The target was a phosphomevalonate dehydratase small subunit-like domain-containing protein from a Thermoprotei archaeon, with the sequence: MTLVFKARRVFGKDAEGVALISTPLSPLGDIDPESGVVKARDSPAYGERLAGRVLVMRYMKGSTVGTYVLYALGRRGAAPRAIVVERPDPVLVSGCVLGGITLAYGVEQGFFEVVRSGMRIRVSVSTQSVSILDF

The starting design was a helical minibinder of 94 residues: GRKALKELQKKYEEAKKKVEETEKGWKEPTALKNALNVLQEAAKLVLEVVEEIITEKQKGTPEGEEIAKELYELLDKLKKLIPRIFELIFKIMQ

Predicted structure:
Amino acid sequence: MTLVFKARRVFGKDAEGVALISTPLSPLGDIDPESGVVKARDSPAYGERLAGRVLVMRYMKGSTVGTYVLYALGRRGAAPRAIVVERPDPVLVSGCVLGGITLAYGVEQGFFEVVRSGMRIRVSVSTQSVSILDF
Amino acid sequence: GRKALKELQKKYEEAKKKVEETEKGWKEPTALKNALNVLQEAAKLVLEVVEEIITEKQKGTPEGEEIAKELYELLDKLKKLIPRIFELIFKIMQ
Repeated sequence: MTLVFKARRVFGKDAEGVALISTPLSPLGDIDPESGVVKARDSPAYGERLAGRVLVMRYMKGSTVGTYVLYALGRRGAAPRAIVVERPDPVLVSGCVLGGITLAYGVEQGFFEVVRSGMRIRVSVSTQSVSILDF
Repeated sequence: GRKALKELQKKYEEAKKKVEETEKGWKEPTALKNALNVLQEAAKLVLEVVEEIITEKQKGTPEGEEIAKELYELLDKLKKLIPRIFELIFKIMQ
């Protein structure tokens, strides 16, 4: 069974990957820019590699330098396949654009209430939605 | 529409000019502040361009698709400008 949630915006390419749930991350300090490993000790994603995953967090925090970290991750093949957030910010959007990371923002609250790490997630540009597959 | 596209293009040219001016004056006491301010402007502009691309494509019209293509071209310019700003910041801080 597939659960479908609307997004205000989905930008990038259609993407599919395994969900990695995190507390809000600051790319500068919470993510290793070379490896893409989460360094935020208080996050359930601590120690996890972002590459190929669908990173789920309510929002991103930190300074405008975070754009560079996301850009660097993309260049190194260490970036997540997609990022799903409740609320956007210019640093996140610009970093995803530069890093080639599909971004879904303004996603319905219900998604964040039911999604768990390990679930398969599809992010669709054409339908402007985020889906939990095989729920 | 075309009015929003032209406004965004103007904002890009203004940001690019600020980058060029800061590059010339990279030794000035205000250079770091100026570079960080224009980085914020450019990041905000990326968001505005992305929002407008989606708006124009959702219209489903040939005109909307043409405007979206021009907005993608603008986005490509921003993709080049932002790394240039980071290089400037690194130069100022060394």

The site on the target comprised a helical stretch from Thr64 to Tyr71, a loop and helix from Pro88 to Leu98, and strand residues including Arg8, Arg9, Phe11 and Tyr105. The binder's second helix ran from target Thr64 past Pro90 and Val93 to Arg9, while its third lay against Phe11, Val97, Leu98 and Tyr68. All structures and outcomes described here were predicted computationally, and none was tested by experiment. Each trial introduced two substitutions into the template, meaning the best design up to that point, and was compared with it.

The first trial, V46H with F86Y, was disfavored by the calculation. Binder Val46 had rested on target Val93, Ser94 and Val97, and binder Phe86 on target Thr67 and Tyr68. Both substitutions added polar groups to largely nonpolar contacts, which may have been costly, but the variant could not be placed reliably on the target.

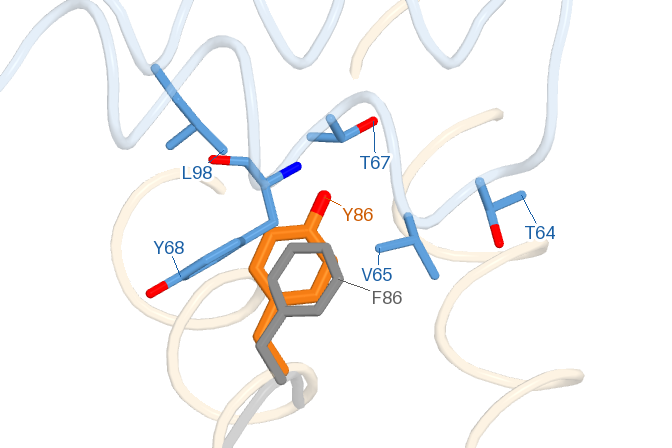
F86Y, laid onto the earlier design's pose near target Thr67 and Tyr68, with the old side chain in gray, the new one in orange and target residues in blue. Only one of the repeated predictions is pictured each time, with dashes for its possible hydrogen bonds; the text follows the consensus of the predictions, so the two can differ.

A43M with F86K also ranked worse. Methionine lengthened the small binder side chain facing target Pro90, and lysine put a flexible, charged group in place of the ring against target Thr67 and Tyr68. The binding geometry was again uncertain, so neither change could be traced to new contacts.

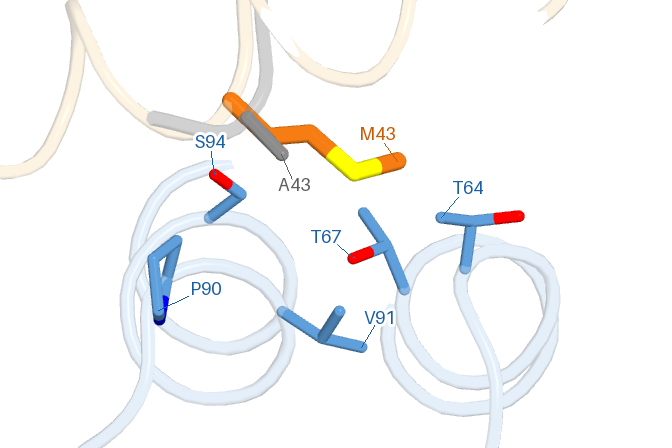
A43M shown with target Thr64, Thr67, Pro90, Val91 and Ser94.

For L47F with E65K, the predicted effect was strongly positive. Binder Leu47 had touched target Pro90 and Val93; phenylalanine kept both and extended to Pro88, Asp89 and Tyr105. Its broad ring probably covered this surface more fully, outweighing the loss of nonpolar contacts from binder Val46 to target Val93 and from binder Glu51 to target Arg9. Binder residue 65 made no consistent contact in either form, making L47F the likelier cause, although it was not tested alone. Both substitutions entered the template.

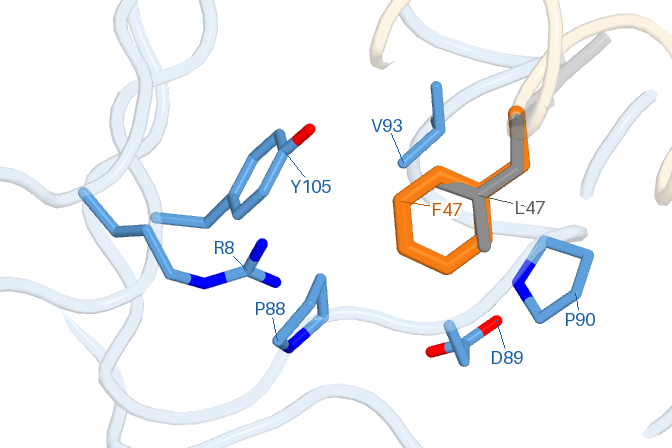
L47F shown with target Pro88, Asp89, Pro90, Val93 and Tyr105.

E51Y with P83I ranked far worse. In the template, binder Glu51 formed salt bridges with target Arg8 and Arg9 and a hydrogen bond with Tyr105. Tyrosine gave these up, lying against Arg9 with a backbone hydrogen bond instead, and binder Phe47 lost target Asp89. Binder Ile83 touched target Tyr71 and Leu98 just as proline had, which pointed to position 51 as the source of the decline.

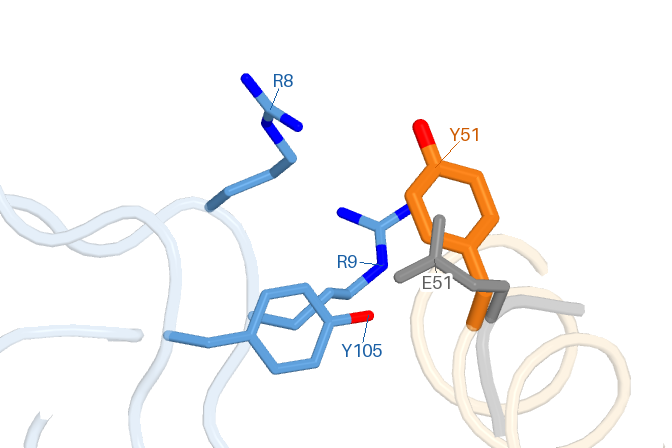
E51Y shown with target Arg8, Arg9 and Tyr105.

The calculation favored A43Q with P83I. Whereas binder Ala43 had met only target Pro90, glutamine reached Val91 and Ser94 as well. It hydrogen-bonded to Thr67 and the backbone of Thr64, and made a backbone hydrogen bond with Ser94. Its length and amide tip appeared well suited to spanning the target's two helical stretches. Binder Ile83 kept target Tyr71 but lost Leu98, while binder Gln40 gained target Thr64 and binder Phe86 gained target Val65. The contacts suggested A43Q as the main contributor, and the pair was carried forward.

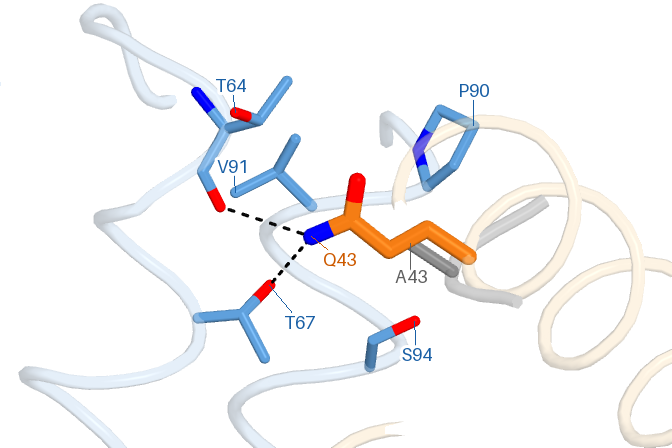
A43Q shown with target Thr64, Thr67, Pro90, Val91 and Ser94.

E51S with Q58E left the ranking essentially unchanged, and the template was retained. Binder Ser51 lost the salt bridges to target Arg8 and Arg9 but preserved the hydrogen bond to Tyr105. Binder residue 58, which had grazed target Arg9 and Gln128, now grazed only Gln128. The salt bridges therefore seemed dispensable, at least in this pairing.

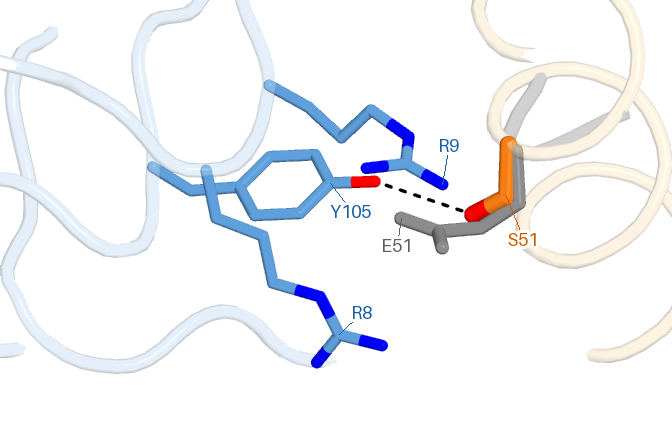
E51S shown with target Arg8, Arg9 and Tyr105.

F47I with E51R was strongly disfavored. Isoleucine reduced the reach of binder position 47 to target Pro90 and Val93. Binder Arg51 lost the salt bridges and the Tyr105 hydrogen bond, and brought a positive charge close to target Arg9. Binder Leu39 and Val50 also lost contacts, and binder Thr55 no longer hydrogen-bonded to Arg9. Reduced coverage and charge repulsion were both plausible causes.

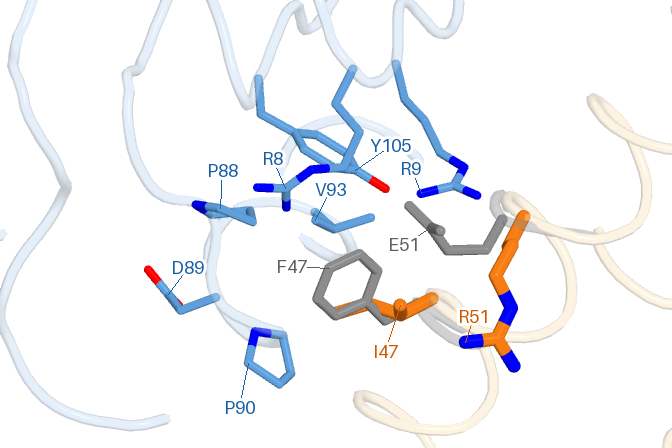
F47I and E51R shown with target Arg8, Arg9, Pro88, Pro90, Val93 and Tyr105.

L75R with I82V had a negative predicted effect. Binder Leu75 had lain against target Phe11 and Val97, but arginine kept only Val97, and binder Ile53 and Ile54 also came away from Phe11. The smaller binder Val82 still reached target Leu98. A charged residue had probably disturbed the hydrophobic cluster around Phe11, though the shorter side chain at 82 may have contributed.

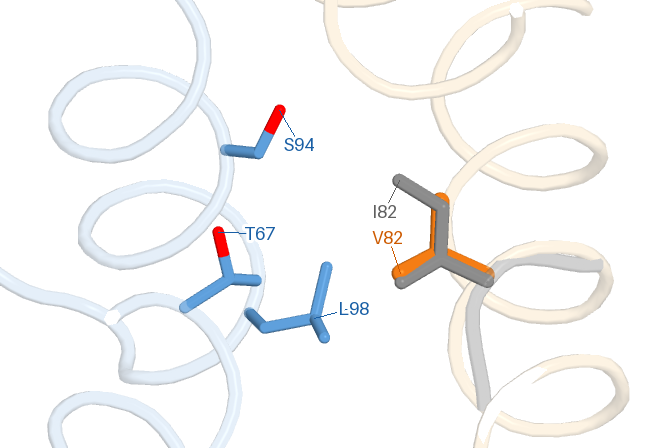
I82V shown with target Thr67, Ser94 and Leu98.

With L39Y and E51L, the design ranked much worse. Binder Tyr39 kept leucine's contact with target Thr64, added Thr67 and hydrogen-bonded to the Thr64 backbone, but binder Gln43 lost its own bond to that backbone and binder Gln40 lost Thr64. Binder Leu51 lay against target Arg9 with none of glutamate's polar interactions, and the bond from binder Thr55 to Arg9 disappeared. The new hydrogen bond apparently could not offset these losses.

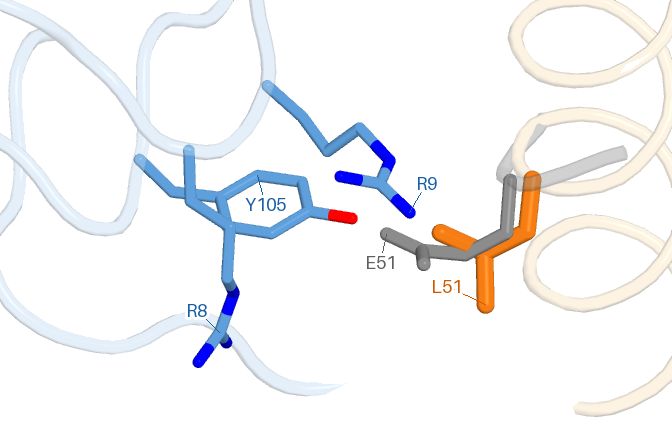
E51L shown with target Arg8, Arg9 and Tyr105.

The predicted effect of Q43K with F47M was strongly negative. Binder Lys43 reproduced most of glutamine's contacts but no longer hydrogen-bonded to target Thr67. Binder Met47 retained target Pro88, Pro90 and Val93 while losing Asp89 and Tyr105, and binder Leu39 and Gln40 left target Thr64. Flexible chains of similar reach seemed to be poor replacements for the amide and the ring, although their separate costs were unresolved.

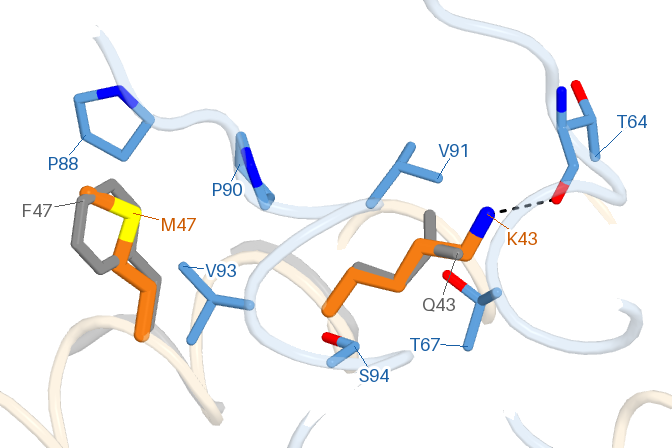
Q43K and F47M shown with target Thr64, Thr67, Pro88, Pro90, Val93 and Ser94.

V50L with F90L ranked far below the template. Binder Val50 had touched target Phe11 and Val93, whereas leucine touched only Phe11, and binder Leu90 failed to maintain phenylalanine's contact with target Tyr68. Nearer position 50, binder Phe47 lost target Asp89, and binder Glu51 lost its Arg8 salt bridge and its nonpolar contact with Tyr105. The larger leucine may have displaced this part of the second helix.

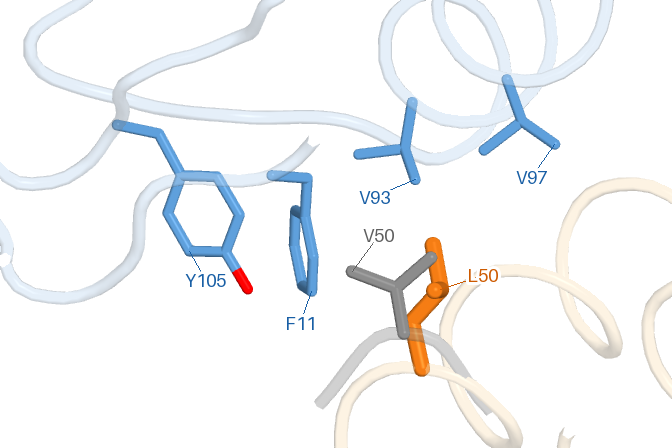
V50L shown with target Phe11, Val93, Val97 and Tyr105.

The calculation strongly disfavored V46Y with F86H. A bulky tyrosine replaced the binder valine against target Ser94 and Val97, and a smaller, more polar ring replaced the phenylalanine against target Val65, Thr67 and Tyr68. No dependable arrangement of the complex emerged, leaving crowding at 46 and lost hydrophobic contact at 86 as conjectures.

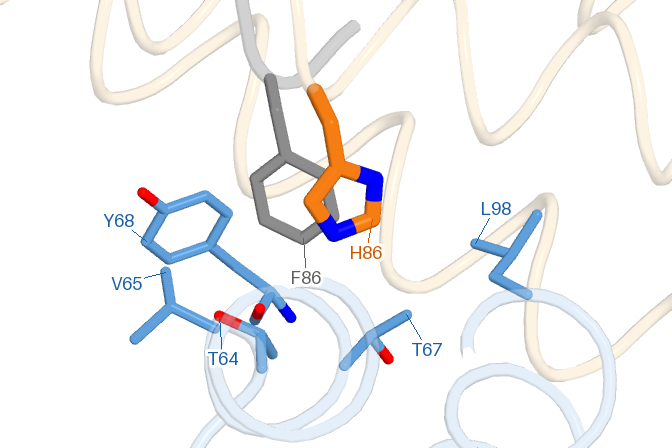
F86H shown with target Val65, Thr67 and Tyr68.

Q43L with V50F likewise ranked far worse. Leucine removed the binder amide that had bonded to target Thr64 and Thr67, and phenylalanine added considerable bulk opposite target Phe11 and Val93. A poor fit at 50 would agree with the earlier leucine variant, but the predicted placement was too uncertain to show it.

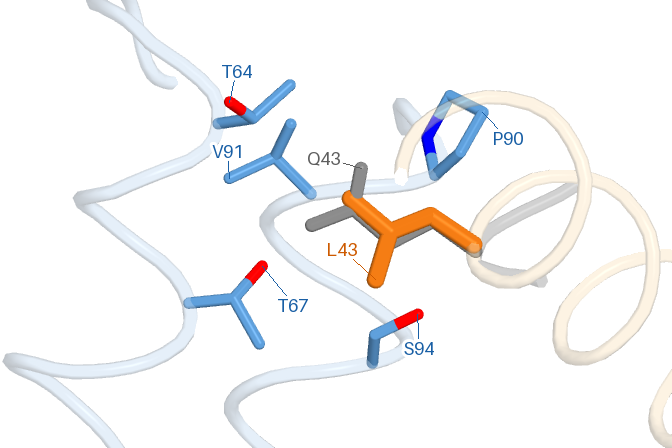
Q43L shown with target Thr64, Thr67, Pro90, Val91 and Ser94.

When Q43L was paired with F90K, the predicted effect was again strongly negative. Binder Leu43 sat against target Thr64, Thr67, Pro90 and Val91 and kept the backbone hydrogen bond with Ser94, but could not bond to the threonines. Binder Lys90 lost target Tyr68, binder Leu39 and Gln40 lost target Thr64, and binder Phe47 lost target Asp89. The result suggested that nonpolar bulk at 43 was insufficient, with F90K possibly adding to the cost.

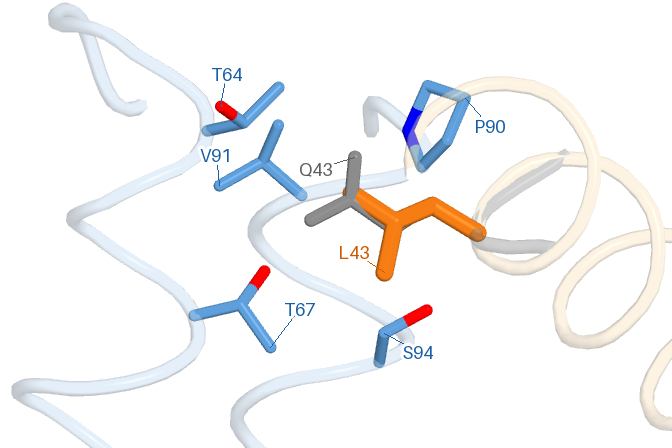
Q43L shown with target Thr64, Thr67, Pro90, Val91 and Ser94.

Q43G with Y72F was heavily disfavored. Binder Gly43 lost glutamine's hydrogen bonds and only skimmed target Pro90 and Ser94, while binder Phe72 met target Phe11 as tyrosine had. The loss of the side chain at 43, perhaps compounded by glycine's tendency to destabilize helices, was the more probable explanation.

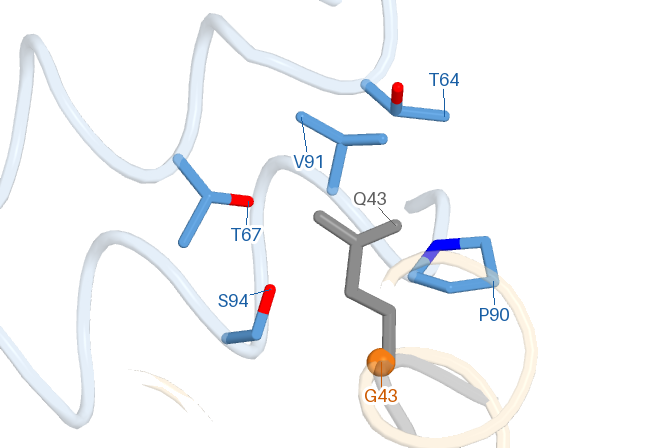
Q43G shown with target Thr64, Thr67, Pro90, Val91 and Ser94.

E51D with F90Y ranked about level with the template and was not adopted. Although shorter than glutamate, binder Asp51 preserved the salt bridges to target Arg8 and Arg9 and the hydrogen bond to Tyr105. Binder Tyr90 had no stable contact with target Tyr68, which suggested that losing this contact had not by itself caused the declines seen with F90L and F90K.

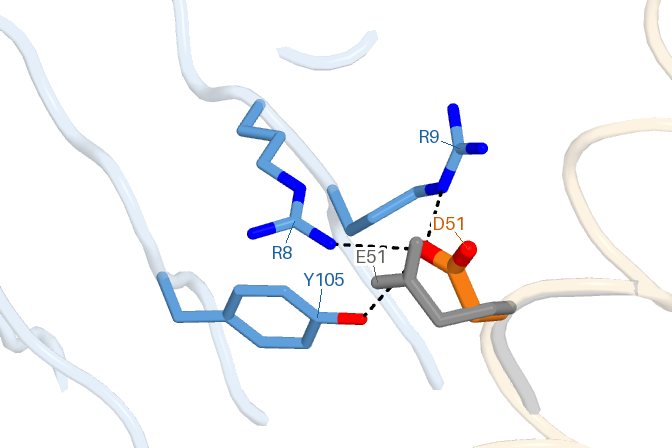
E51D shown with target Arg8, Arg9 and Tyr105.

The predicted effect of T55I with Q58E was neutral, and neither was kept. Binder Ile55 exchanged threonine's hydrogen bond to target Arg9 for a glancing contact, and binder Glu58 only brushed target Gln128. These positions appeared to lie at a tolerant edge of the interface.

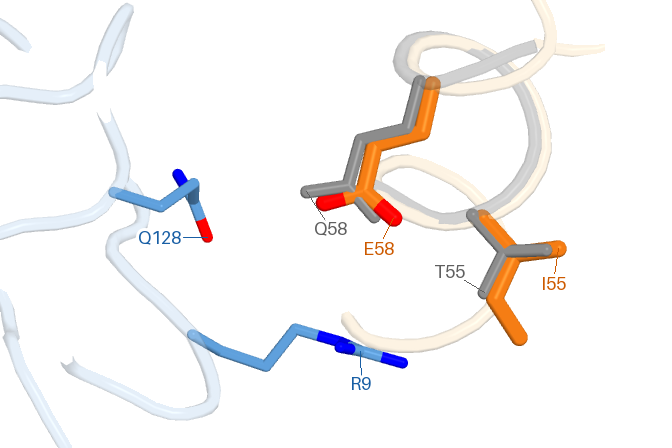
T55I and Q58E shown with target Arg9 and Gln128.

The best design overall carried A43Q, L47F, E65K and P83I. It ranked far better than the starting design and had a confidently predicted interface. Its sequence was: GRKALKELQKKYEEAKKKVEETEKGWKEPTALKNALNVLQEAQKLVFEVVEEIITEKQKGTPEGKEIAKELYELLDKLKKLIIRIFELIFKIMQ

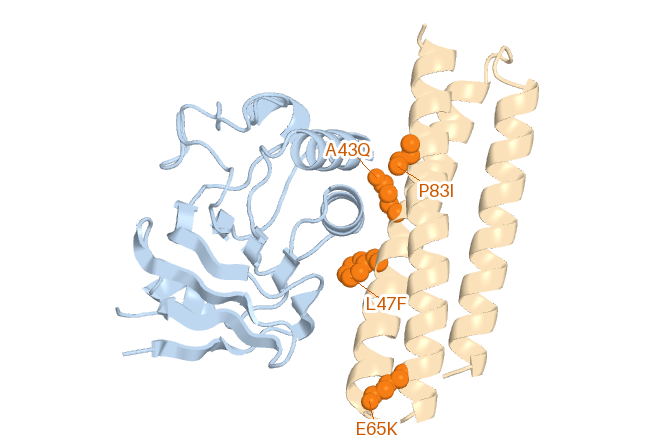
The final complex, with the target in pale blue, the binder in pale orange and the side chains that differ from the start as orange spheres.

Since substitutions came in pairs, the preferences at individual positions remained inferences. The predictions favored an interface centered on the binder's second helix, with an aromatic ring at 47 covering target Pro88 to Val93 and Tyr105, and glutamine at 43 hydrogen-bonding to target Thr64 and Thr67. Variants with isoleucine or methionine in place of that ring, or lysine, leucine or glycine in place of that glutamine, all ranked far worse. At binder position 51, the tolerated residues were glutamate, aspartate and serine, which shared a hydrogen bond to target Tyr105. Tyrosine, leucine and arginine lacked this bond and appeared only in strongly disfavored designs.

Around these positions, the predictions favored keeping compact valines at binder positions 46 and 50, leucine at 75 against target Phe11 and Val97, and phenylalanine at 86 against target Val65, Thr67 and Tyr68. Binder positions 55 and 58 seemed more permissive, and 90 accepted tyrosine. The changes to avoid, on this computed evidence, were added bulk at 46 or 50, polar or charged groups in the hydrophobic contacts at 75 and 86, and a positive charge at 51 facing the target's arginines.